Student: The starting design is a helical minibinder of 93 residues against the FAD assembly factor SdhE from Pseudomonas. How does it sit?

Target: MVEDVELNRLYWHSRRGMLELDVLLVPFVREVYPHLNDVDRDLYRRLLTCEDQDMFGWFMQRAESEDAELQRMVRMILDRVQPK

Starting design: SGLSPEEEYERERREALGIARALILMSAVAREFGDDEAFAEFFRALRRAGSLRAAAGVSLRYLKIFKAKFPGVSEEAKREFDSIIRDLEEVLQ

A model of the two together, with the target as the first chain:
């Protein structure tokens, strides 16, 4: 019950209104986030507090976050869409 | 469209994942070959798309352009281009 409300709020926060972020974040929060442990759920929520321009640069691999944990979350999101 | 909510979700999921895969692949290819303008052209076209489905179409077009422009990519990258193209062609038909 409480988790469902929090997931709905997080789903809406994941929709940035910037297509190139939305196509990465929205499927991730729908399909992966519900299966993450608490540490990684907190990390995803922290990623969403970052500016869109910073996240885009990280996802396009033009820059890396100086925060090793944020960079770990970025890589987790990318792992769903990169070839192995 | 006439699709059920479940069918609409699946179509949009496939469109979104195809666009995401295209973004990541073409960004990496452009960086590998030092051709930032090629990616910038794709990105500008993508931002002008007015819908998720239109953005999927833009992505499909640029995947074919990139594949032709960069024949020196790895065999793995060629397979990824083909995989994304196939998925997007199917969802956009």

Tutor: Every structure and outcome here is a computed prediction, with nothing measured in a lab. The binder's first helix makes most of the contacts. Its A16, I19 and A20 gather around target V23, its I24 rests against target M60, L78, V81 and Q82, and its S27 and R31 reach the target's M60 and R62. Binder L23 meets target E20, as do F43 and R47 from the second helix, while the fourth helix touches target P83.

Student: If the binder mutations L17→I, L23→A, I24→K and E76→N were made, would you call the result a stronger or weaker binder?

Tutor: Much weaker, by prediction. The binder has no reliable placement, so its new contacts are unknown. Plausibly, lysine brings a charge into the greasy patch around target L78, while alanine withdraws packing from target E20.

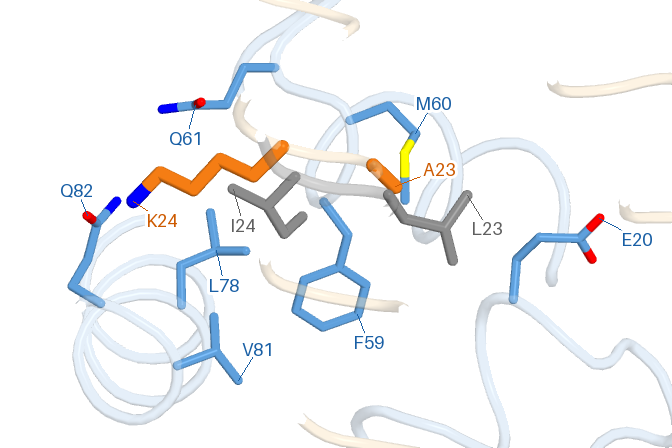
Binder mutations I24→K and L23→A near target E20, M60, L78 and V81, with old side chains gray, new ones orange and target residues blue. Here and below, any dashes link polar atoms that lie close in one sampled model; the text follows the consensus of the predictions, so the two can differ.

Student: Are Y9→F, R31→E, L46→M and L52→F bad news for binding?

Tutor: Neither good nor bad in the prediction, so the start stays. Binder position 31 sheds its positive charge beside target R62 but loses its hydrogen bond to the target's M60 backbone. Binder F9 still touches target R30, M46 adds target E20, and F52 settles against target L19, D22 and V23. Gains and losses may cancel.

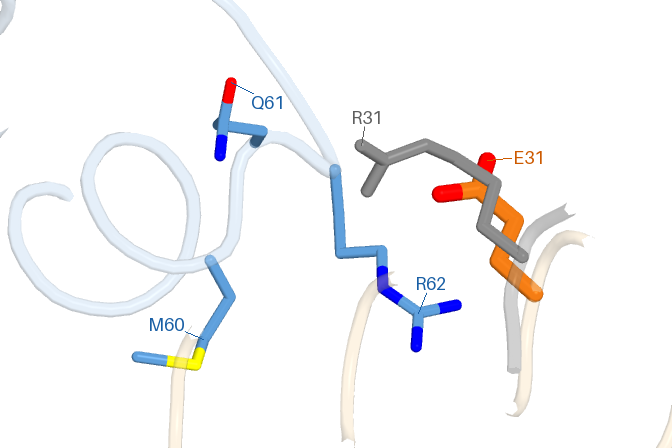
Binder mutation R31→E beside target M60, Q61 and R62.

Student: What is your verdict on A16→M, A20→N, I24→F and F43→S: a help, a hindrance, or neither?

Tutor: A large predicted hindrance, with no dependable docking. Binder A20 lies against target V23 and L24, where a bigger, polar asparagine may fit poorly, and serine could hardly replace the F43 ring against target F56. No single mutation can be blamed.

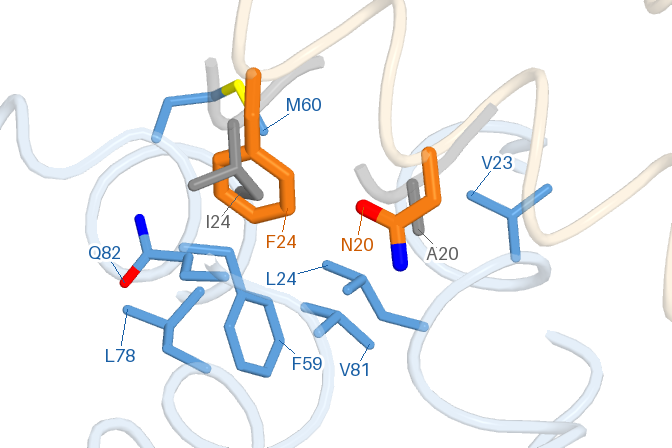
Binder mutations I24→F and A20→N among target V23, L24, M60 and V81.

Student: How would binding shift if the binder took on L17→Y, I19→V, I24→F and E80→N?

Tutor: It is expected to weaken greatly. Binder Y17 trades packing on target P27 for a hydrogen bond to the target's R80 backbone, while binder V19 and N80 keep their partners. Binder F24 reaches target P83 but leaves M60, so perhaps the ring fits that patch less well than isoleucine.

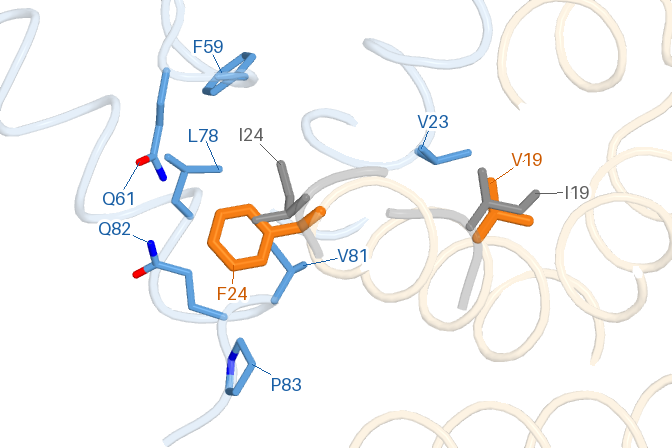
Binder mutations I24→F and I19→V with target V23, L78, V81 and P83.

Student: Would G2→E, L3→E, S27→D and A40→F be worth keeping?

Tutor: Not especially; predicted binding barely changes, and they are left behind. Binder D27 forms a salt bridge with target R62, which may offset losing serine's hydrogen bond to the target's M60 backbone. Binder I24 slips off target L78, and the other mutated positions make no lasting contact.

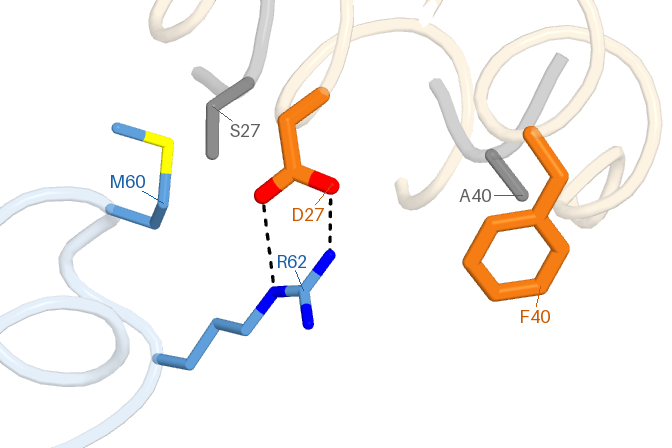
Binder mutations S27→D and A40→F, shown with target M60 and R62.

Student: Tell me whether L23→K, R31→L and L52→M affect binding.

Tutor: They seem to: modelled binding weakens sharply, and the binder's position becomes uncertain. Lysine might look a good partner for target E20, but binder L23 packs against that residue, and a charge could be costly if buried there. The accompanying mutations may contribute too.

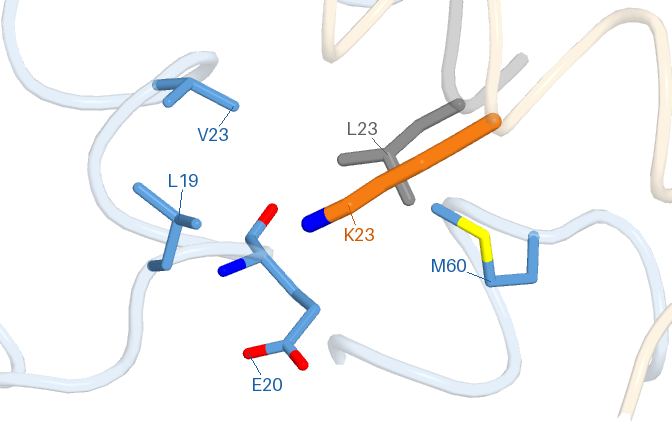
Binder mutation L23→K near target L19, E20, V23 and M60.

Student: With L23→Y and R47→Y, would you call the variant stronger or weaker?

Tutor: Far weaker, as computed, with no trustworthy arrangement to inspect. Tyrosine cannot reproduce binder R47's salt bridge with target E20, and another ring at binder position 23 may crowd that same glutamate.

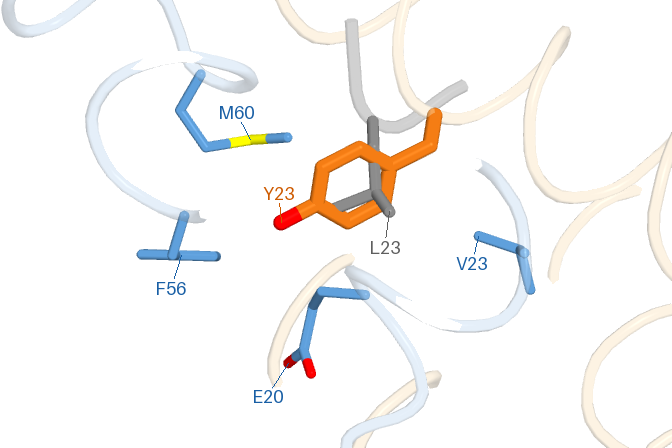
Binder mutation L23→Y near target E20, V23, F56 and M60.

Student: Are A20→Y and L46→P bad news?

Tutor: Yes, very bad for predicted binding, and no convincing complex emerges. Tyrosine probably needs more room than target V23 and L24 leave. Proline, replacing a leucine that touches target L19, lacks a backbone NH and may disturb the binder's second helix.

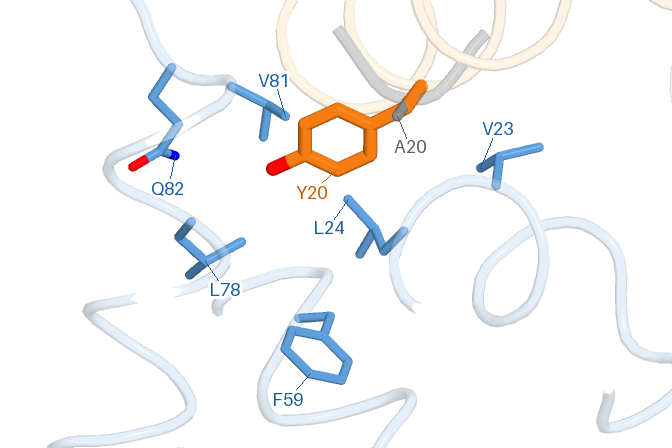
Binder mutation A20→Y among target V23, L24, L78 and V81.

Student: Your verdict on R31→D and R47→H: help, hindrance, or neither?

Tutor: A help in the prediction, making this the best design so far. Binder D31 lies against target R62, where arginine put like charges together. Binder H47 exchanges the salt bridge with target E20 for a hydrogen bond and packing. Relief of repulsion is a reasonable guess, though neither mutation is isolated, and the variant containing R31→E shows no net gain.

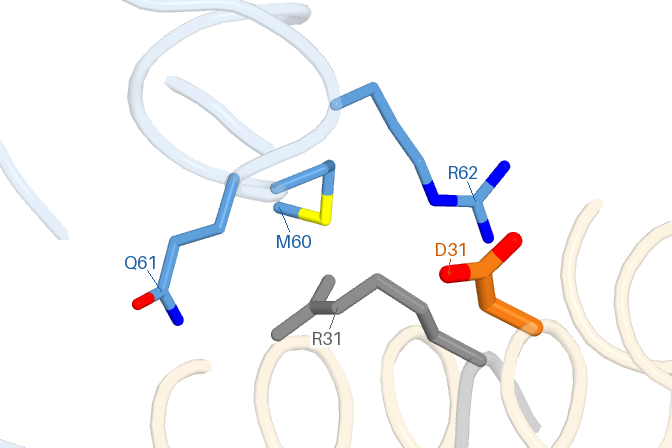
Binder mutation R31→D beside target M60, Q61 and R62.

Student: Building on that design, how would binding shift with D31→W, F43→Y and L46→P?

Tutor: It would likely weaken a great deal, the prediction says. Binder W31 still meets target R62, and Y43 retains target E20 and F56, but P46 only grazes target L19. Those modest contact changes explain little; proline straining the helix is one possibility.

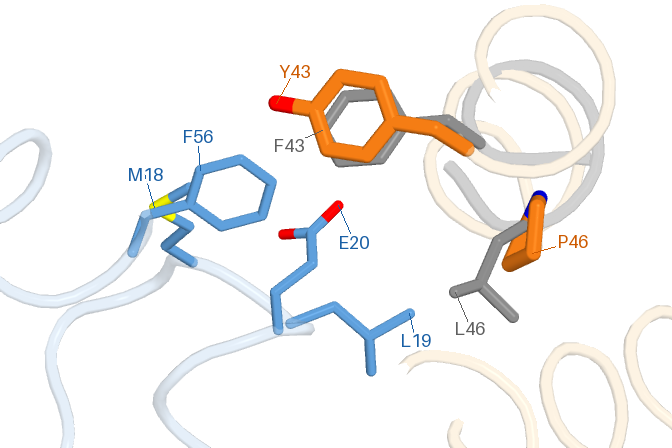
Binder mutations F43→Y and L46→P with target M18, L19, E20 and F56.

Student: If A20→M and F43→H were adopted, would they be worth keeping?

Tutor: No, computed binding declines steeply. Binder H43 hydrogen-bonds to target E20 but gives up target F56. Binder M20 lacks the contact alanine now has with target V81, and binder I24 loses target L78 and Q82. The longer methionine may be propping the helix away.

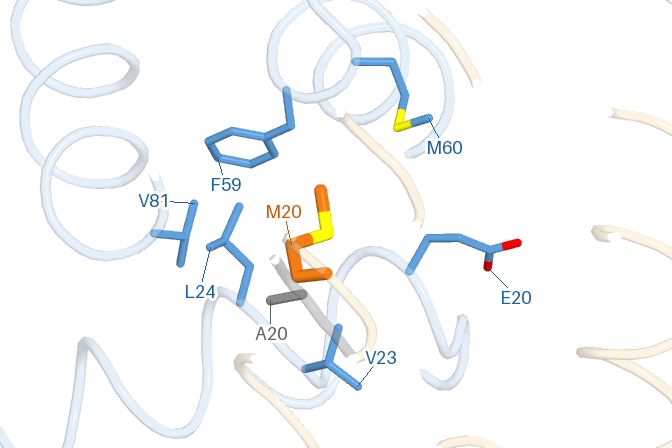
Binder mutation A20→M among target V23, L24, F59 and V81.

Student: Tell me whether D36→L, L46→S and A55→G affect binding.

Tutor: They seem to: predicted binding improves, and all three join the best design so far. Binder positions 36 and 55 only brush target R62 and L19 respectively, before and after, and S46 gives up leucine's packing on target L19. Binder H47 gains a backbone hydrogen bond with target E20, while I24 loses target M60. These contacts don't clearly explain the gain.

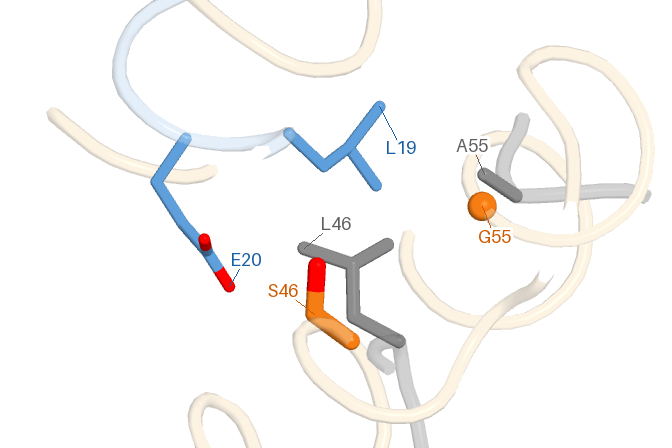
Binder mutations L46→S and A55→G near target L19 and E20.

Student: Would A16→W, I24→Y, S27→Y and E76→D make that a stronger or weaker binder?

Tutor: A much weaker one is predicted, without a credible binding position. Several large rings arrive on the face of the first helix that meets target V23, L78 and M60, probably overfilling it. Binder S27's short hydrogen-bonding side chain goes as well.

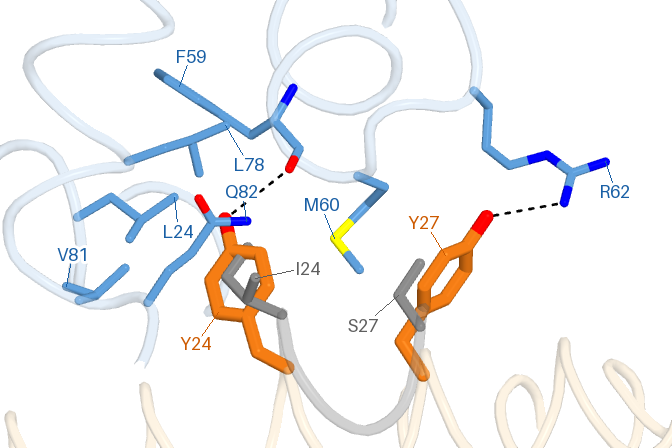
Binder mutations I24→Y and S27→Y with target M60, R62, L78 and Q82.

Student: Are S27→W and F43→R bad news for binding?

Tutor: Yes, the modelled loss is large. Binder R43 gains a salt bridge with target E20 but abandons target M18 and F56. Binder W27 keeps the hydrogen bond to the target's M60 backbone and loses those to R62. Binder A16 also leaves target V23, and H47 loses its backbone bond with target E20. The new charge pair apparently cannot compensate.

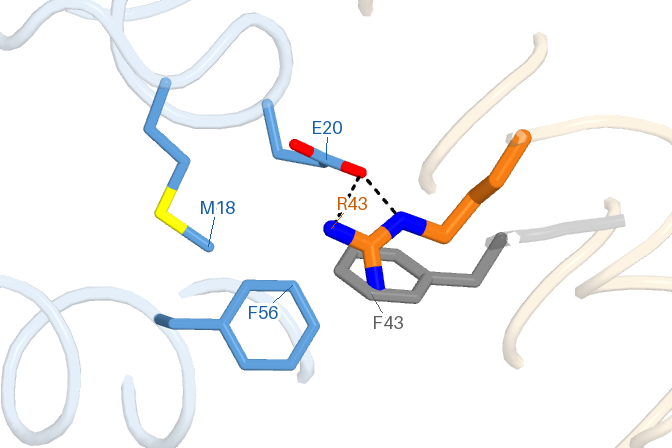
Binder mutation F43→R beside target M18, E20 and F56.

Student: Could you give me your verdict on A16→M, F43→L, H47→R and G55→A?

Tutor: A predicted help, and this variant becomes the best design so far. Binder M16 extends beyond target V23 to V26 and P27, a nonpolar surface suited to its flexible chain. Binder R47 restores the salt bridge with target E20, and L43 keeps that glutamate while releasing target M18 and F56. Binder A55 hardly reaches the target, and binder I24 replaces L23 against target M60. The added packing and salt bridge may both matter, but neither is isolated.

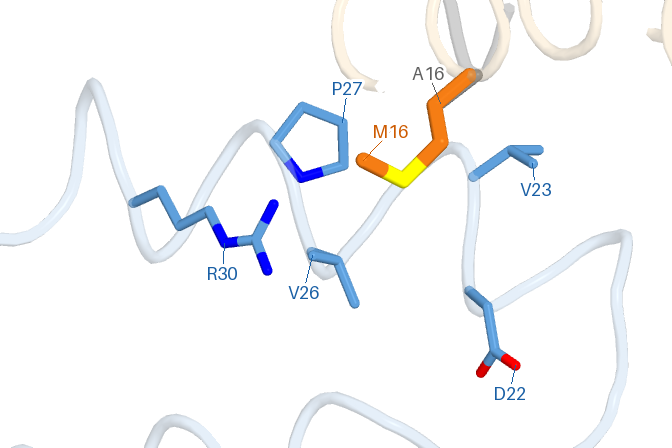
Binder mutation A16→M near target V23, V26 and P27.

Student: From there, how would binding shift with I19→W and S27→E?

Tutor: It is expected to fall considerably. Binder W19 spreads from target V23 onto target L19 and E20. Binder E27 forms a salt bridge with target R62 but loses serine's hydrogen bonds, and I24 shifts from target M60 to V81. Since the earlier variant with S27→D holds level, I suspect bulk at either position more than charge.

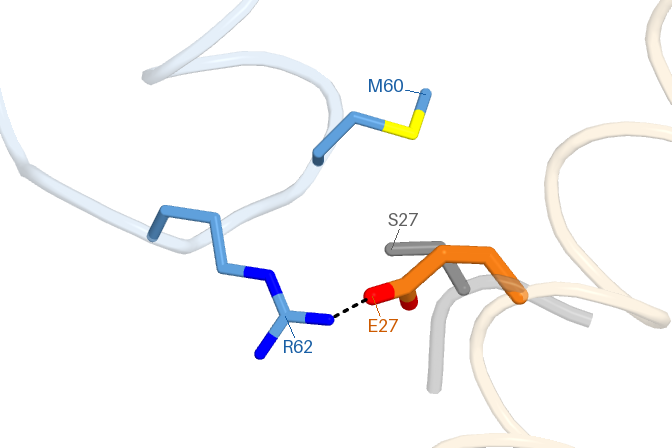
Binder mutation S27→E beside target M60 and R62.

Student: Would M16→W, S27→I and L36→R be worth keeping?

Tutor: No, predicted binding drops heavily. Binder W16 adds target R15 and D22, and binder D31 gains a salt bridge with target R62. However, I27 loses serine's hydrogen bonds, and R36 puts a positive charge beside that same arginine. Binder A20 and F39 also lose target L24 and M60 respectively. Together these costs may outweigh the additions.

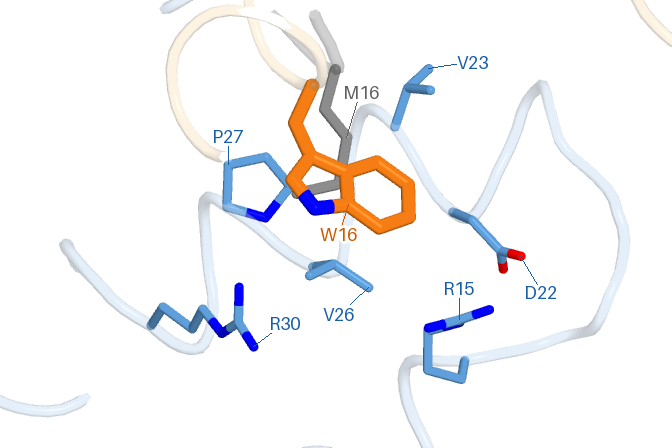
Binder mutation M16→W near target R15, D22, V23, V26 and P27.

Student: Which design comes out best overall?

Tutor: The one carrying A16→M, R31→D, D36→L, F43→L and L46→S, with positions 47 and 55 back at their starting residues. It is predicted to bind far better than the start, with a confidently modelled interface.

Its sequence: SGLSPEEEYERERREMLGIARALILMSAVADEFGDLEAFAEFLRASRRAGSLRAAAGVSLRYLKIFKAKFPGVSEEAKREFDSIIRDLEEVLQ

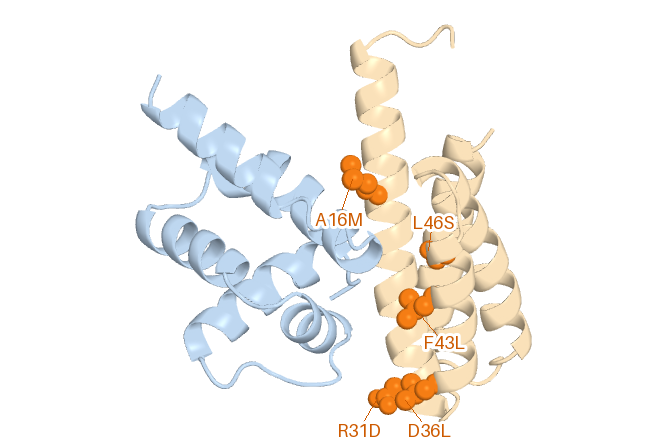
The whole final complex, with the target pale blue, the binder pale orange and side chains that differ from the start as orange spheres.

Student: So what does this target want from a binder?

Tutor: The predictions favor a closely fitting, mostly nonpolar first helix. That means flexible methionine at binder position 16 over target V23, V26 and P27, isoleucine at 19, small alanine at 20, leucine at 23, and isoleucine at 24 against target M60 and L78. At binder position 27 they favor a short polar side chain for target M60 and R62, with serine retained and aspartate apparently tolerated. Nearby, an acidic residue at binder position 31 seems to suit target R62. Target E20 is served by leucine or phenylalanine at binder position 43 and a hydrogen-bond donor, arginine or histidine, at 47.

The predictions disfavor variants with larger residues at binder position 20, replacements for L23, rings or lysine at 24, bulk at 27, polar residues at 43, proline at 46, or added positive charge near target R62. Because every variant combines mutations, each preference is an inference, but extra contacts alone do not guarantee better predicted binding.